Mutations in a helical minibinder against a HEAT repeat protein

The target, a HEAT repeat domain-containing protein from Pseudonocardiaceae (possibly one domain of it), has the sequence: MTADPAWARLVRAEHDYLVARQEILDADPVATLRAVFASGRDQRTALRLLDGLAAGRPDLVVALLPEVFEAALSLEKDGMLARQLLARLTGPERDQALEPLVAGQIGDPDPERWAELRALATLLEELGRLDLLERLKDAVRDSPSEDLRDIAEDFPEMTDD

The starting binder, 64 residues long, has the sequence: MDEEVEEIQKIIKEEFPKAYKKLFRVLRRSGFNSKETIRSVEWEFWDIVEDLLDEIEEVFEEEQ

Folding the sequences together gives this model.
Amino acid sequence: MTADPAWARLVRAEHDYLVARQEILDADPVATLRAVFASGRDQRTALRLLDGLAAGRPDLVVALLPEVFEAALSLEKDGMLARQLLARLTGPERDQALEPLVAGQIGDPDPERWAELRALATLLEELGRLDLLERLKDAVRDSPSEDLRDIAEDFPEMTDD
Amino acid sequence: MDEEVEEIQKIIKEEFPKAYKKLFRVLRRSGFNSKETIRSVEWEFWDIVEDLLDEIEEVFEEEQ
Repeated sequence: MTADPAWARLVRAEHDYLVARQEILDADPVATLRAVFASGRDQRTALRLLDGLAAGRPDLVVALLPEVFEAALSLEKDGMLARQLLARLTGPERDQALEPLVAGQIGDPDPERWAELRALATLLEELGRLDLLERLKDAVRDSPSEDLRDIAEDFPEMTDD
Repeated sequence: MDEEVEEIQKIIKEEFPKAYKKLFRVLRRSGFNSKETIRSVEWEFWDIVEDLLDEIEEVFEEEQ
């Protein structure tokens, strides 16, 4: 029982992961992770690494915020992970870095990017940025695209008079 | 030759976000108060989609 091969493999994998993680941290973790995001490969690994570091090294998440934000614009699993990661940040640096990125997405809503804008609405709701969420909803409310109009309907107004 | 695989992958990537939207709208209207439960269903949806895409890629690799 204590010699279960699968359990032994799990313990070795955990050790190897922690060793590799420390090697990345000891070199240039921002440059390494930025390259991973740029490659389009292993993004989930990068997001999970950042999630594990978020409490102790929130500076790394902030440094990579444009990359994490771009990942958060997907409805799929990586987008869910990225949105959860952004929600872990509690300092003003998150919002300061996010605001121009959000503004860039809202400025001319593309009907072909309805899924990305829906993921953005989900993010803004999760972060409690209801002011930015209302701006997104205003930008799409009167669109000729049903998919864009639906975003305004599916994230109901959070402020009552 | 591999045009059929690419067409299948394109259909999956184009149609499953539409299905997700319909599911999400029903879940939000259902009176669920637990965002955690809704997110768990959302995760399972995309897990199934990923499993399907992985199986398609595996078949493609075996034909090399």

The site on the target is largely helical and highly charged. It includes an acidic cluster (Asp147, Asp150, Glu153, Asp154) near Trp114, Arg118 and Phe155, and a patch where the loop residues Leu75 and Glu76 lead into Lys77, Met80 and Leu81. The binder's first helix faces the cluster and reaches the loop, while its second helix covers the patch. All structures and changes in binding described here are computed, not measured. Each design is made from, and compared with, the best so far, called the baseline. Mutations are always in the binder.

(1) Lys13His + Arg25Gln + Arg28His + Trp43Arg replaces three basic residues, which form salt bridges with the target's Glu76, acidic cluster and Glu125 respectively, and a tryptophan lying against its Lys77, Met80 and Leu81. This form is predicted to grip the target far less tightly. His13 and Gln25 make hydrogen bonds in place of salt bridges, while His28 and Arg43 only graze the target. Lost charge pairing and lost hydrophobic packing may both contribute.

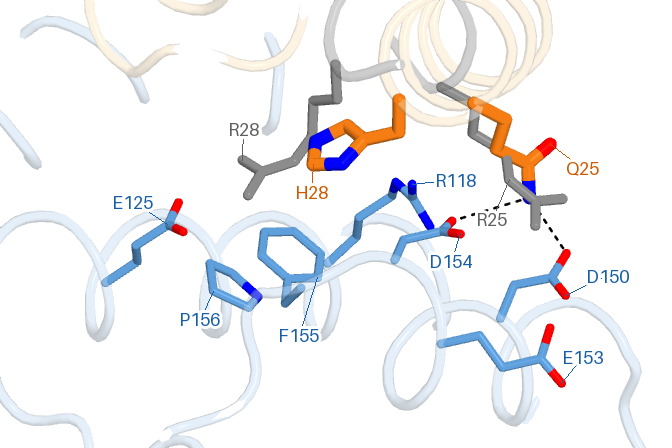
Arg25Gln and Arg28His near the target's Glu125, Asp150 and Asp154, with old side chains gray, new ones orange and target residues blue. The close-ups each come from a single predicted structure, whose polar contacts are dashed; the text follows the consensus of the predictions, so the two can differ.

(2) Lys13Arg keeps the positive charge that pairs with the target's Glu76. With it in place, the binder is predicted to bind about as well as before. Arg13 finds no lasting partner, which suggests that this salt bridge contributes little here.

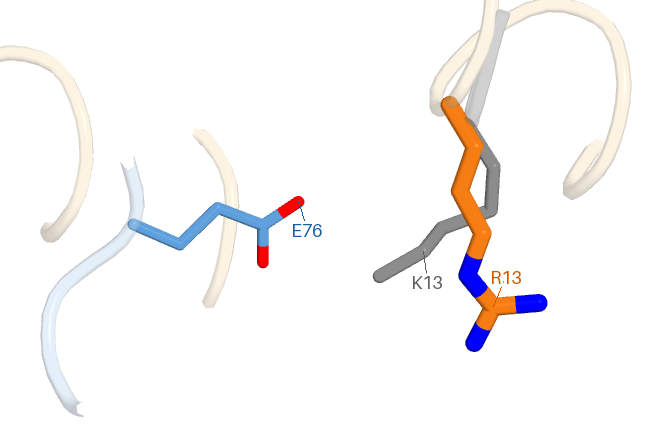
Lys13Arg beside the target's Glu76.

(3) Lys13Arg + Arg28Pro + Glu42Leu + Asp47Asn alters residues that meet the target's Glu76, Glu125, Met80 and Lys77, respectively. Given these mutations, the variant is expected to fall far short of the baseline in binding. It cannot be placed reliably on the target, so its contacts are unknown. Proline may disrupt the first helix, and Asn47 lacks the charge to pair with Lys77, but neither effect is isolated.

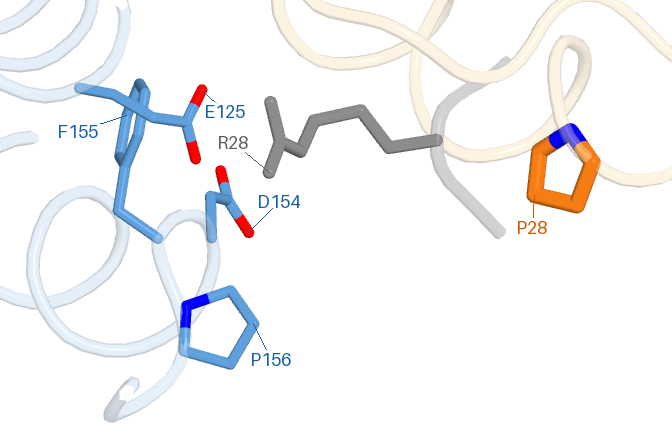
Arg28Pro, overlaid on the earlier design's pose, near the target's Glu125, Asp154 and Phe155.

(4) Glu50Phe replaces a carboxylate that bridges the target's Arg44 and Lys77. The modelled interaction is severely undermined. Phe50 rests against Glu76 and Lys77 but forms no salt bridge, and the binder's Trp43 loses touch with the target's Leu81. An aromatic ring is evidently a poor substitute for negative charge between two basic residues.

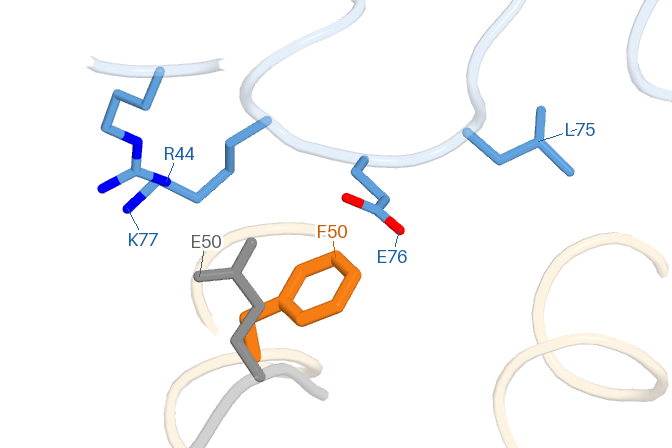
Glu50Phe with the target's Arg44, Glu76 and Lys77.

(5) Lys13Asp + Tyr20His + Arg25Ile + Trp46Tyr changes the partners of the target's Glu76, Leu75 and acidic cluster, along with a tryptophan that lies along Leu75 to Lys77 and hydrogen-bonds to the Leu75 backbone. The resulting binder is predicted to hold the target far more weakly. Its position is uncertain. Exchanging two basic residues for an acidic and a neutral one, opposite target carboxylates, is a plausible cause.

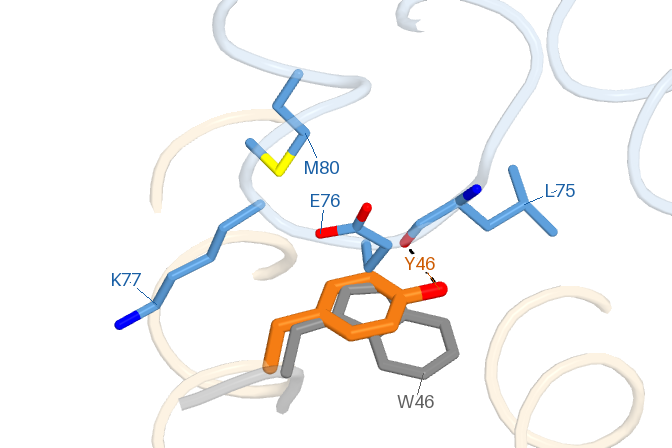
Trp46Tyr with the target's Leu75, Glu76, Lys77 and Met80.

(6) Arg25Glu reverses the charge of a residue that forms salt bridges with the target's Asp150, Glu153 and Asp154. With this mutation, predicted binding is far worse. Glu25 sits close to Asp150 and Asp154, so attraction has probably become repulsion. The need for positive charge here would also fit designs 1 and 5.

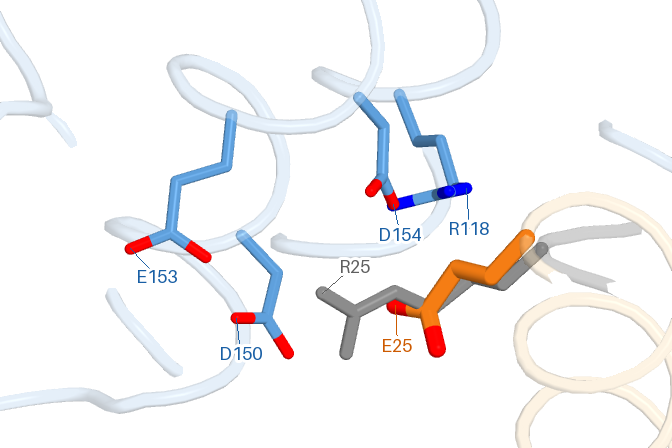
Arg25Glu facing the target's Asp150, Glu153 and Asp154.

(7) Lys13Ala + Lys21Tyr removes the partner of the target's Glu76 and a lysine that runs past its Trp114 and Arg118 to pair with Asp147 and Asp150. The variant is expected to bind less well than the baseline. Ala13 makes no stable contact, and Tyr21 leans on Leu75 and Arg118. The binder's Lys18 picks up Asp147, apparently without making up for the lost salt bridges.

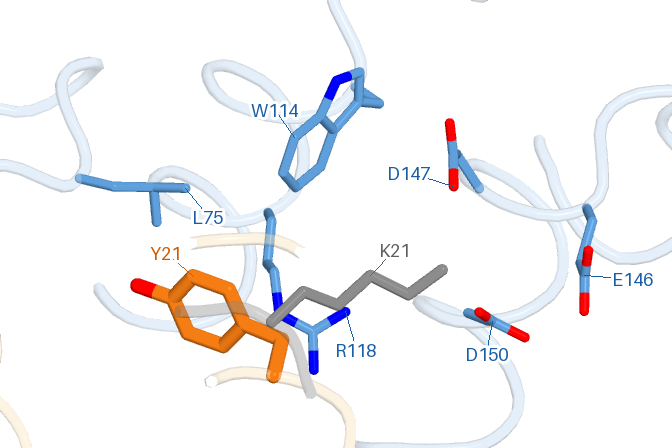
Lys21Tyr among the target's Leu75, Trp114, Arg118, Asp147 and Asp150.

(8) Lys13Ile + Lys18Glu + Lys21Gln + Arg39Lys affects the salt bridges to the target's Glu76, Asp147, Asp150 and Glu126, as well as Lys18, which brushes its Trp114. The computed interaction is greatly weakened. No dependable binding arrangement emerges. The first helix loses considerable positive charge, which probably suits the acidic surface poorly.

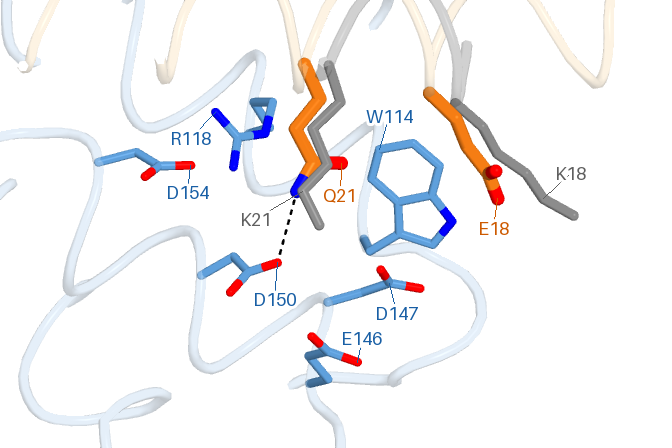
Lys21Gln and Lys18Glu near the target's Trp114, Asp147 and Asp150.

(9) Lys21Gln alone neutralizes the partner of the target's Asp147 and Asp150. The Lys21Gln form is predicted to grip less tightly. Gln21 still lies against Trp114 and Arg118 and hydrogen-bonds to Asp150, but its salt bridges are gone, as is the one from the binder's Arg25 to Glu153. Since much of the packing survives, charge seems to be what matters, in agreement with designs 7 and 8.

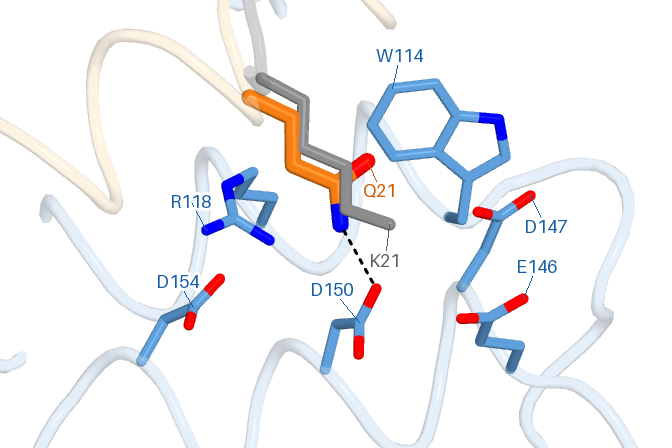
Lys21Gln with the target's Trp114, Arg118, Asp147 and Asp150.

(10) Pro17Asp + Trp46Tyr replaces a proline touching the target's Trp114 and the tryptophan along its Leu75 to Lys77. With both in place, the binder is predicted to bind better, and it becomes the baseline. Asp17 contacts Leu75 and Ala115 as well as Trp114. Tyr46 stays against Leu75 and Glu76 without the backbone hydrogen bond, and the binder's Glu42 gains a salt bridge to Arg83. Removing a proline may regularize the first helix, although the two mutations cannot be credited separately.

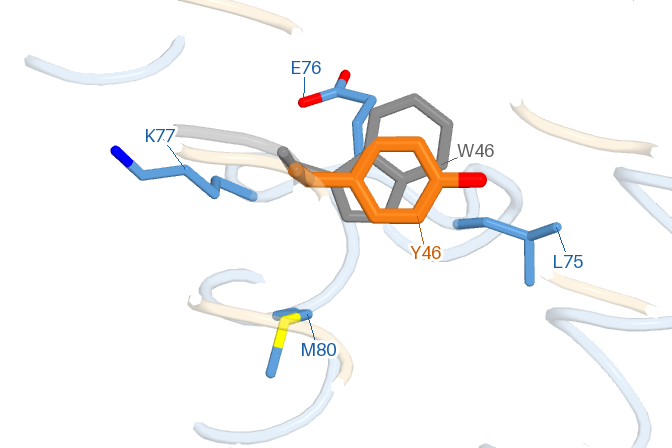
Trp46Tyr beside the target's Leu75, Glu76 and Lys77.

(11) Phe24Trp + Arg28Met + Asn33Thr + Tyr46Lys changes residues that meet, in order, the target's Asp154 and Phe155, Glu125 and Met158, Met158 (marginally), and Leu75 and Glu76. This variant is expected to fall well below the baseline in binding. The model gives it no trustworthy placement. Losing the charge at position 28 or the ring at 46 could be responsible, as could the added bulk at 24.

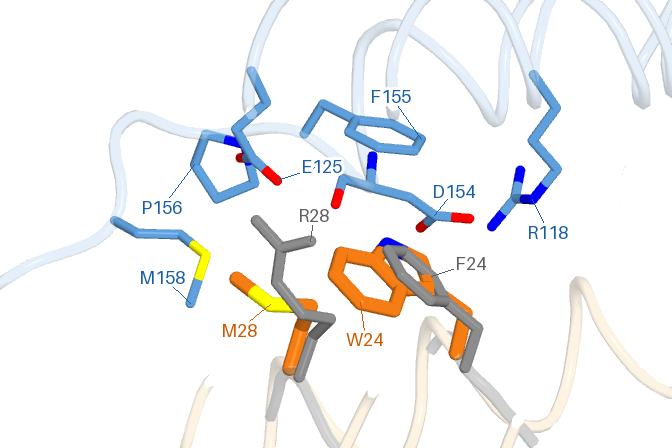
Arg28Met and Phe24Trp, overlaid on the earlier design's pose, near the target's Glu125, Asp154, Phe155 and Met158.

(12) Lys13Met + Asp17Glu + Lys35Met + Arg39Trp alters the contacts with the target's Glu76 and with its Leu75, Trp114 and Ala115, a faint one with Glu125, and the salt bridge to Glu126. The predicted interaction is strongly undermined. Met13 loses Glu76 and Glu17 loses Leu75. Met35 meets Thr122 and Glu126, while Trp39 spreads across Met80, Arg83, Gln84, Thr122, Leu123 and Glu126. This broader contact does not explain the outcome; the loss of positive charge may.

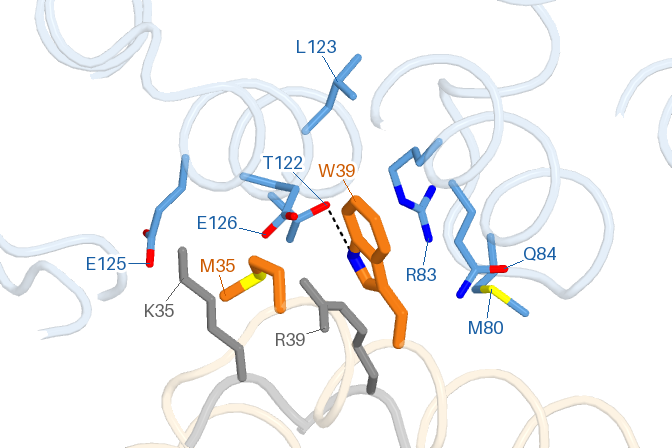
Arg39Trp and Lys35Met with the target's Met80, Arg83, Thr122 and Glu126.

(13) Phe24Glu puts a carboxylate in place of a ring lying against the target's Asp154 and Phe155. This form is predicted to grip about as tightly as the baseline and is not carried forward. Glu24 pairs with Arg118, and the binder's Arg28 takes over the contacts with Asp154 and Phe155. Gains and losses apparently balance.

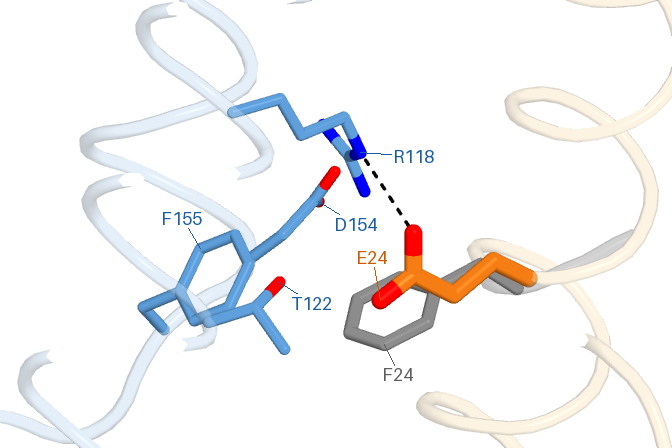
Phe24Glu with the target's Arg118, Asp154 and Phe155.

(14) Glu42Gln neutralizes a second-helix residue that touches the target's Met80 and pairs with its Arg83. With Gln42 in place, predicted binding improves, and this design becomes the baseline. The salt bridge disappears, but the Met80 contact remains and a hydrogen bond forms to the Leu75 backbone. Unlike a carboxylate, an amide can donate to a backbone carbonyl, and it is easier to bury, which may explain the gain.

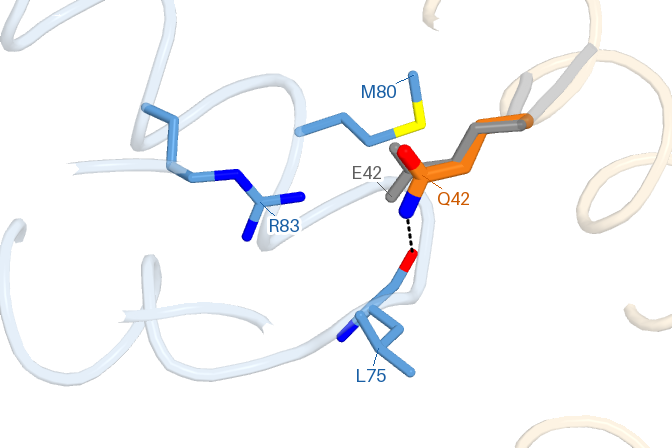
Glu42Gln with the target's Leu75, Met80 and Arg83.

(15) Asp51Glu lengthens a second-helix side chain that has no consistent contact with the target. The variant is expected to roughly equal the baseline in binding, and the baseline is retained. Glu51 does not engage the target either, so a change that preserves charge probably matters little here.

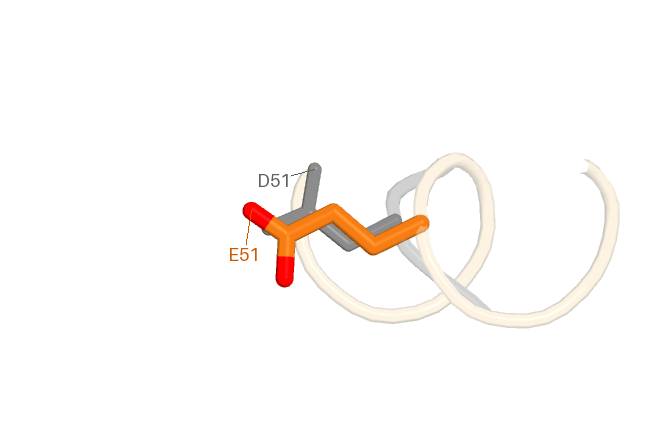
Asp51Glu, with no target residue near enough to be drawn.

(16) Lys13Arg + Phe24Glu + Lys35Leu + Tyr46Trp changes residues touching the target's Glu76, Phe155, Glu125 (lightly) and Leu75 to Lys77, respectively. The modelled interaction is reinforced, and all four mutations enter the baseline. Arg13 now pairs with Glu76, Glu24 pairs with Arg118, Leu35 rests against Glu125, and Trp46 regains its hydrogen bond to the Leu75 backbone. The first two were neutral singly on earlier baselines, so the gain may come from the other two or from the combination.

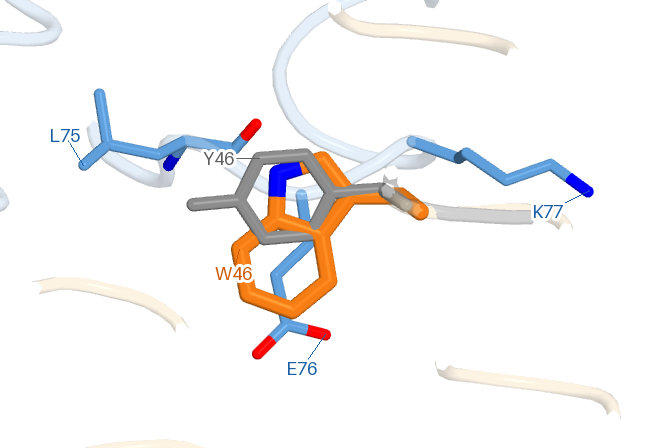
Tyr46Trp along the target's Leu75, Glu76 and Lys77.

(17) Tyr20Asp + Arg28Ala replaces a tyrosine that skims the target's Leu75 and an arginine that pairs with its Glu125 while covering Asp154 and Phe155. This form is predicted to grip far less tightly. Where it would sit is unclear. Arg28 may matter especially once the ring at position 24 is gone, but the new charge at 20 could also be costly.

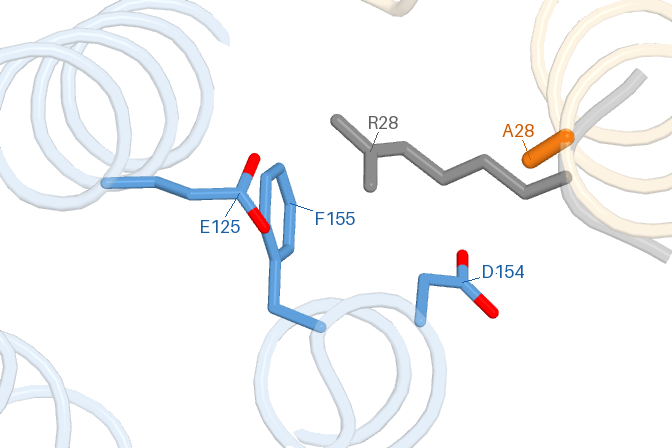
Arg28Ala near the target's Glu125, Asp154 and Phe155.

(18) Glu24Gln + Arg25Ala neutralizes the partners of the target's Arg118 and of its Asp150, Glu153 and Asp154. With these mutations, predicted binding is worse. Gln24 keeps a hydrogen bond to Arg118, Ala25 scarcely reaches the target, and the binder's Arg29 loses its salt bridge to Glu153. Design 6 points to Arg25 as the likelier cause, though this pair does not isolate it.

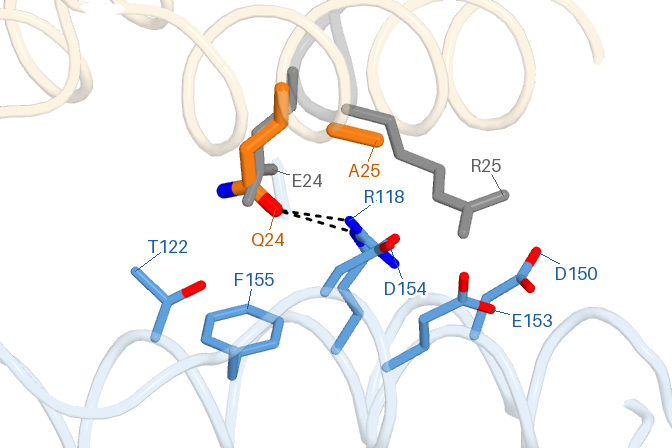
Arg25Ala and Glu24Gln with the target's Arg118, Asp150, Glu153 and Asp154.

The best design overall is design 16, which has a confidently modelled interface and is predicted to bind far better than the starting binder. Its sequence is: MDEEVEEIQKIIREEFDKAYKKLERVLRRSGFNSLETIRSVQWEFWDIVEDLLDEIEEVFEEEQ

It differs from the start by Lys13Arg + Pro17Asp + Phe24Glu + Lys35Leu + Glu42Gln, position 46 having returned to tryptophan.

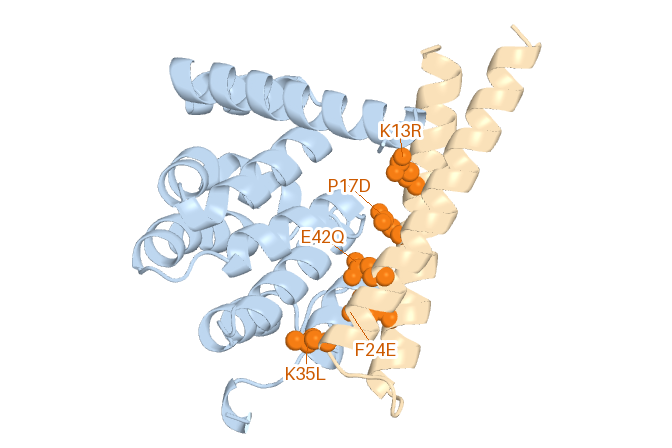
The final complex, with the target pale blue, the binder pale orange and the side chains that differ from the start as orange spheres.

Against this target, the predictions favor charges matched to each part of the site. Single mutations support the binder's Lys21 and Arg25 opposite the acidic cluster, and its Glu50 between the target's Arg44 and Lys77. The binder's Arg28, Arg39 and Asp47, facing the target's Glu125, Glu126 and Lys77, also appear worth keeping, though they were changed only alongside other residues.

Around the target's Leu75 to Leu81, the predictions favor aromatic packing and hydrogen bonds to the backbone: Gln rather than Glu at binder position 42 and, on less direct evidence, Trp at 43 and Trp or Tyr at 46. Asp17 and Leu35 belong to improved designs but have no separate support. Position 13 accepts Lys or Arg, 24 accepts Phe or Glu, and 51 accepts Asp or Glu. The predictions disfavor neutralizing or reversing the charges that face the acidic cluster and trading salt bridges for bulky rings, even where the ring touches more of the target.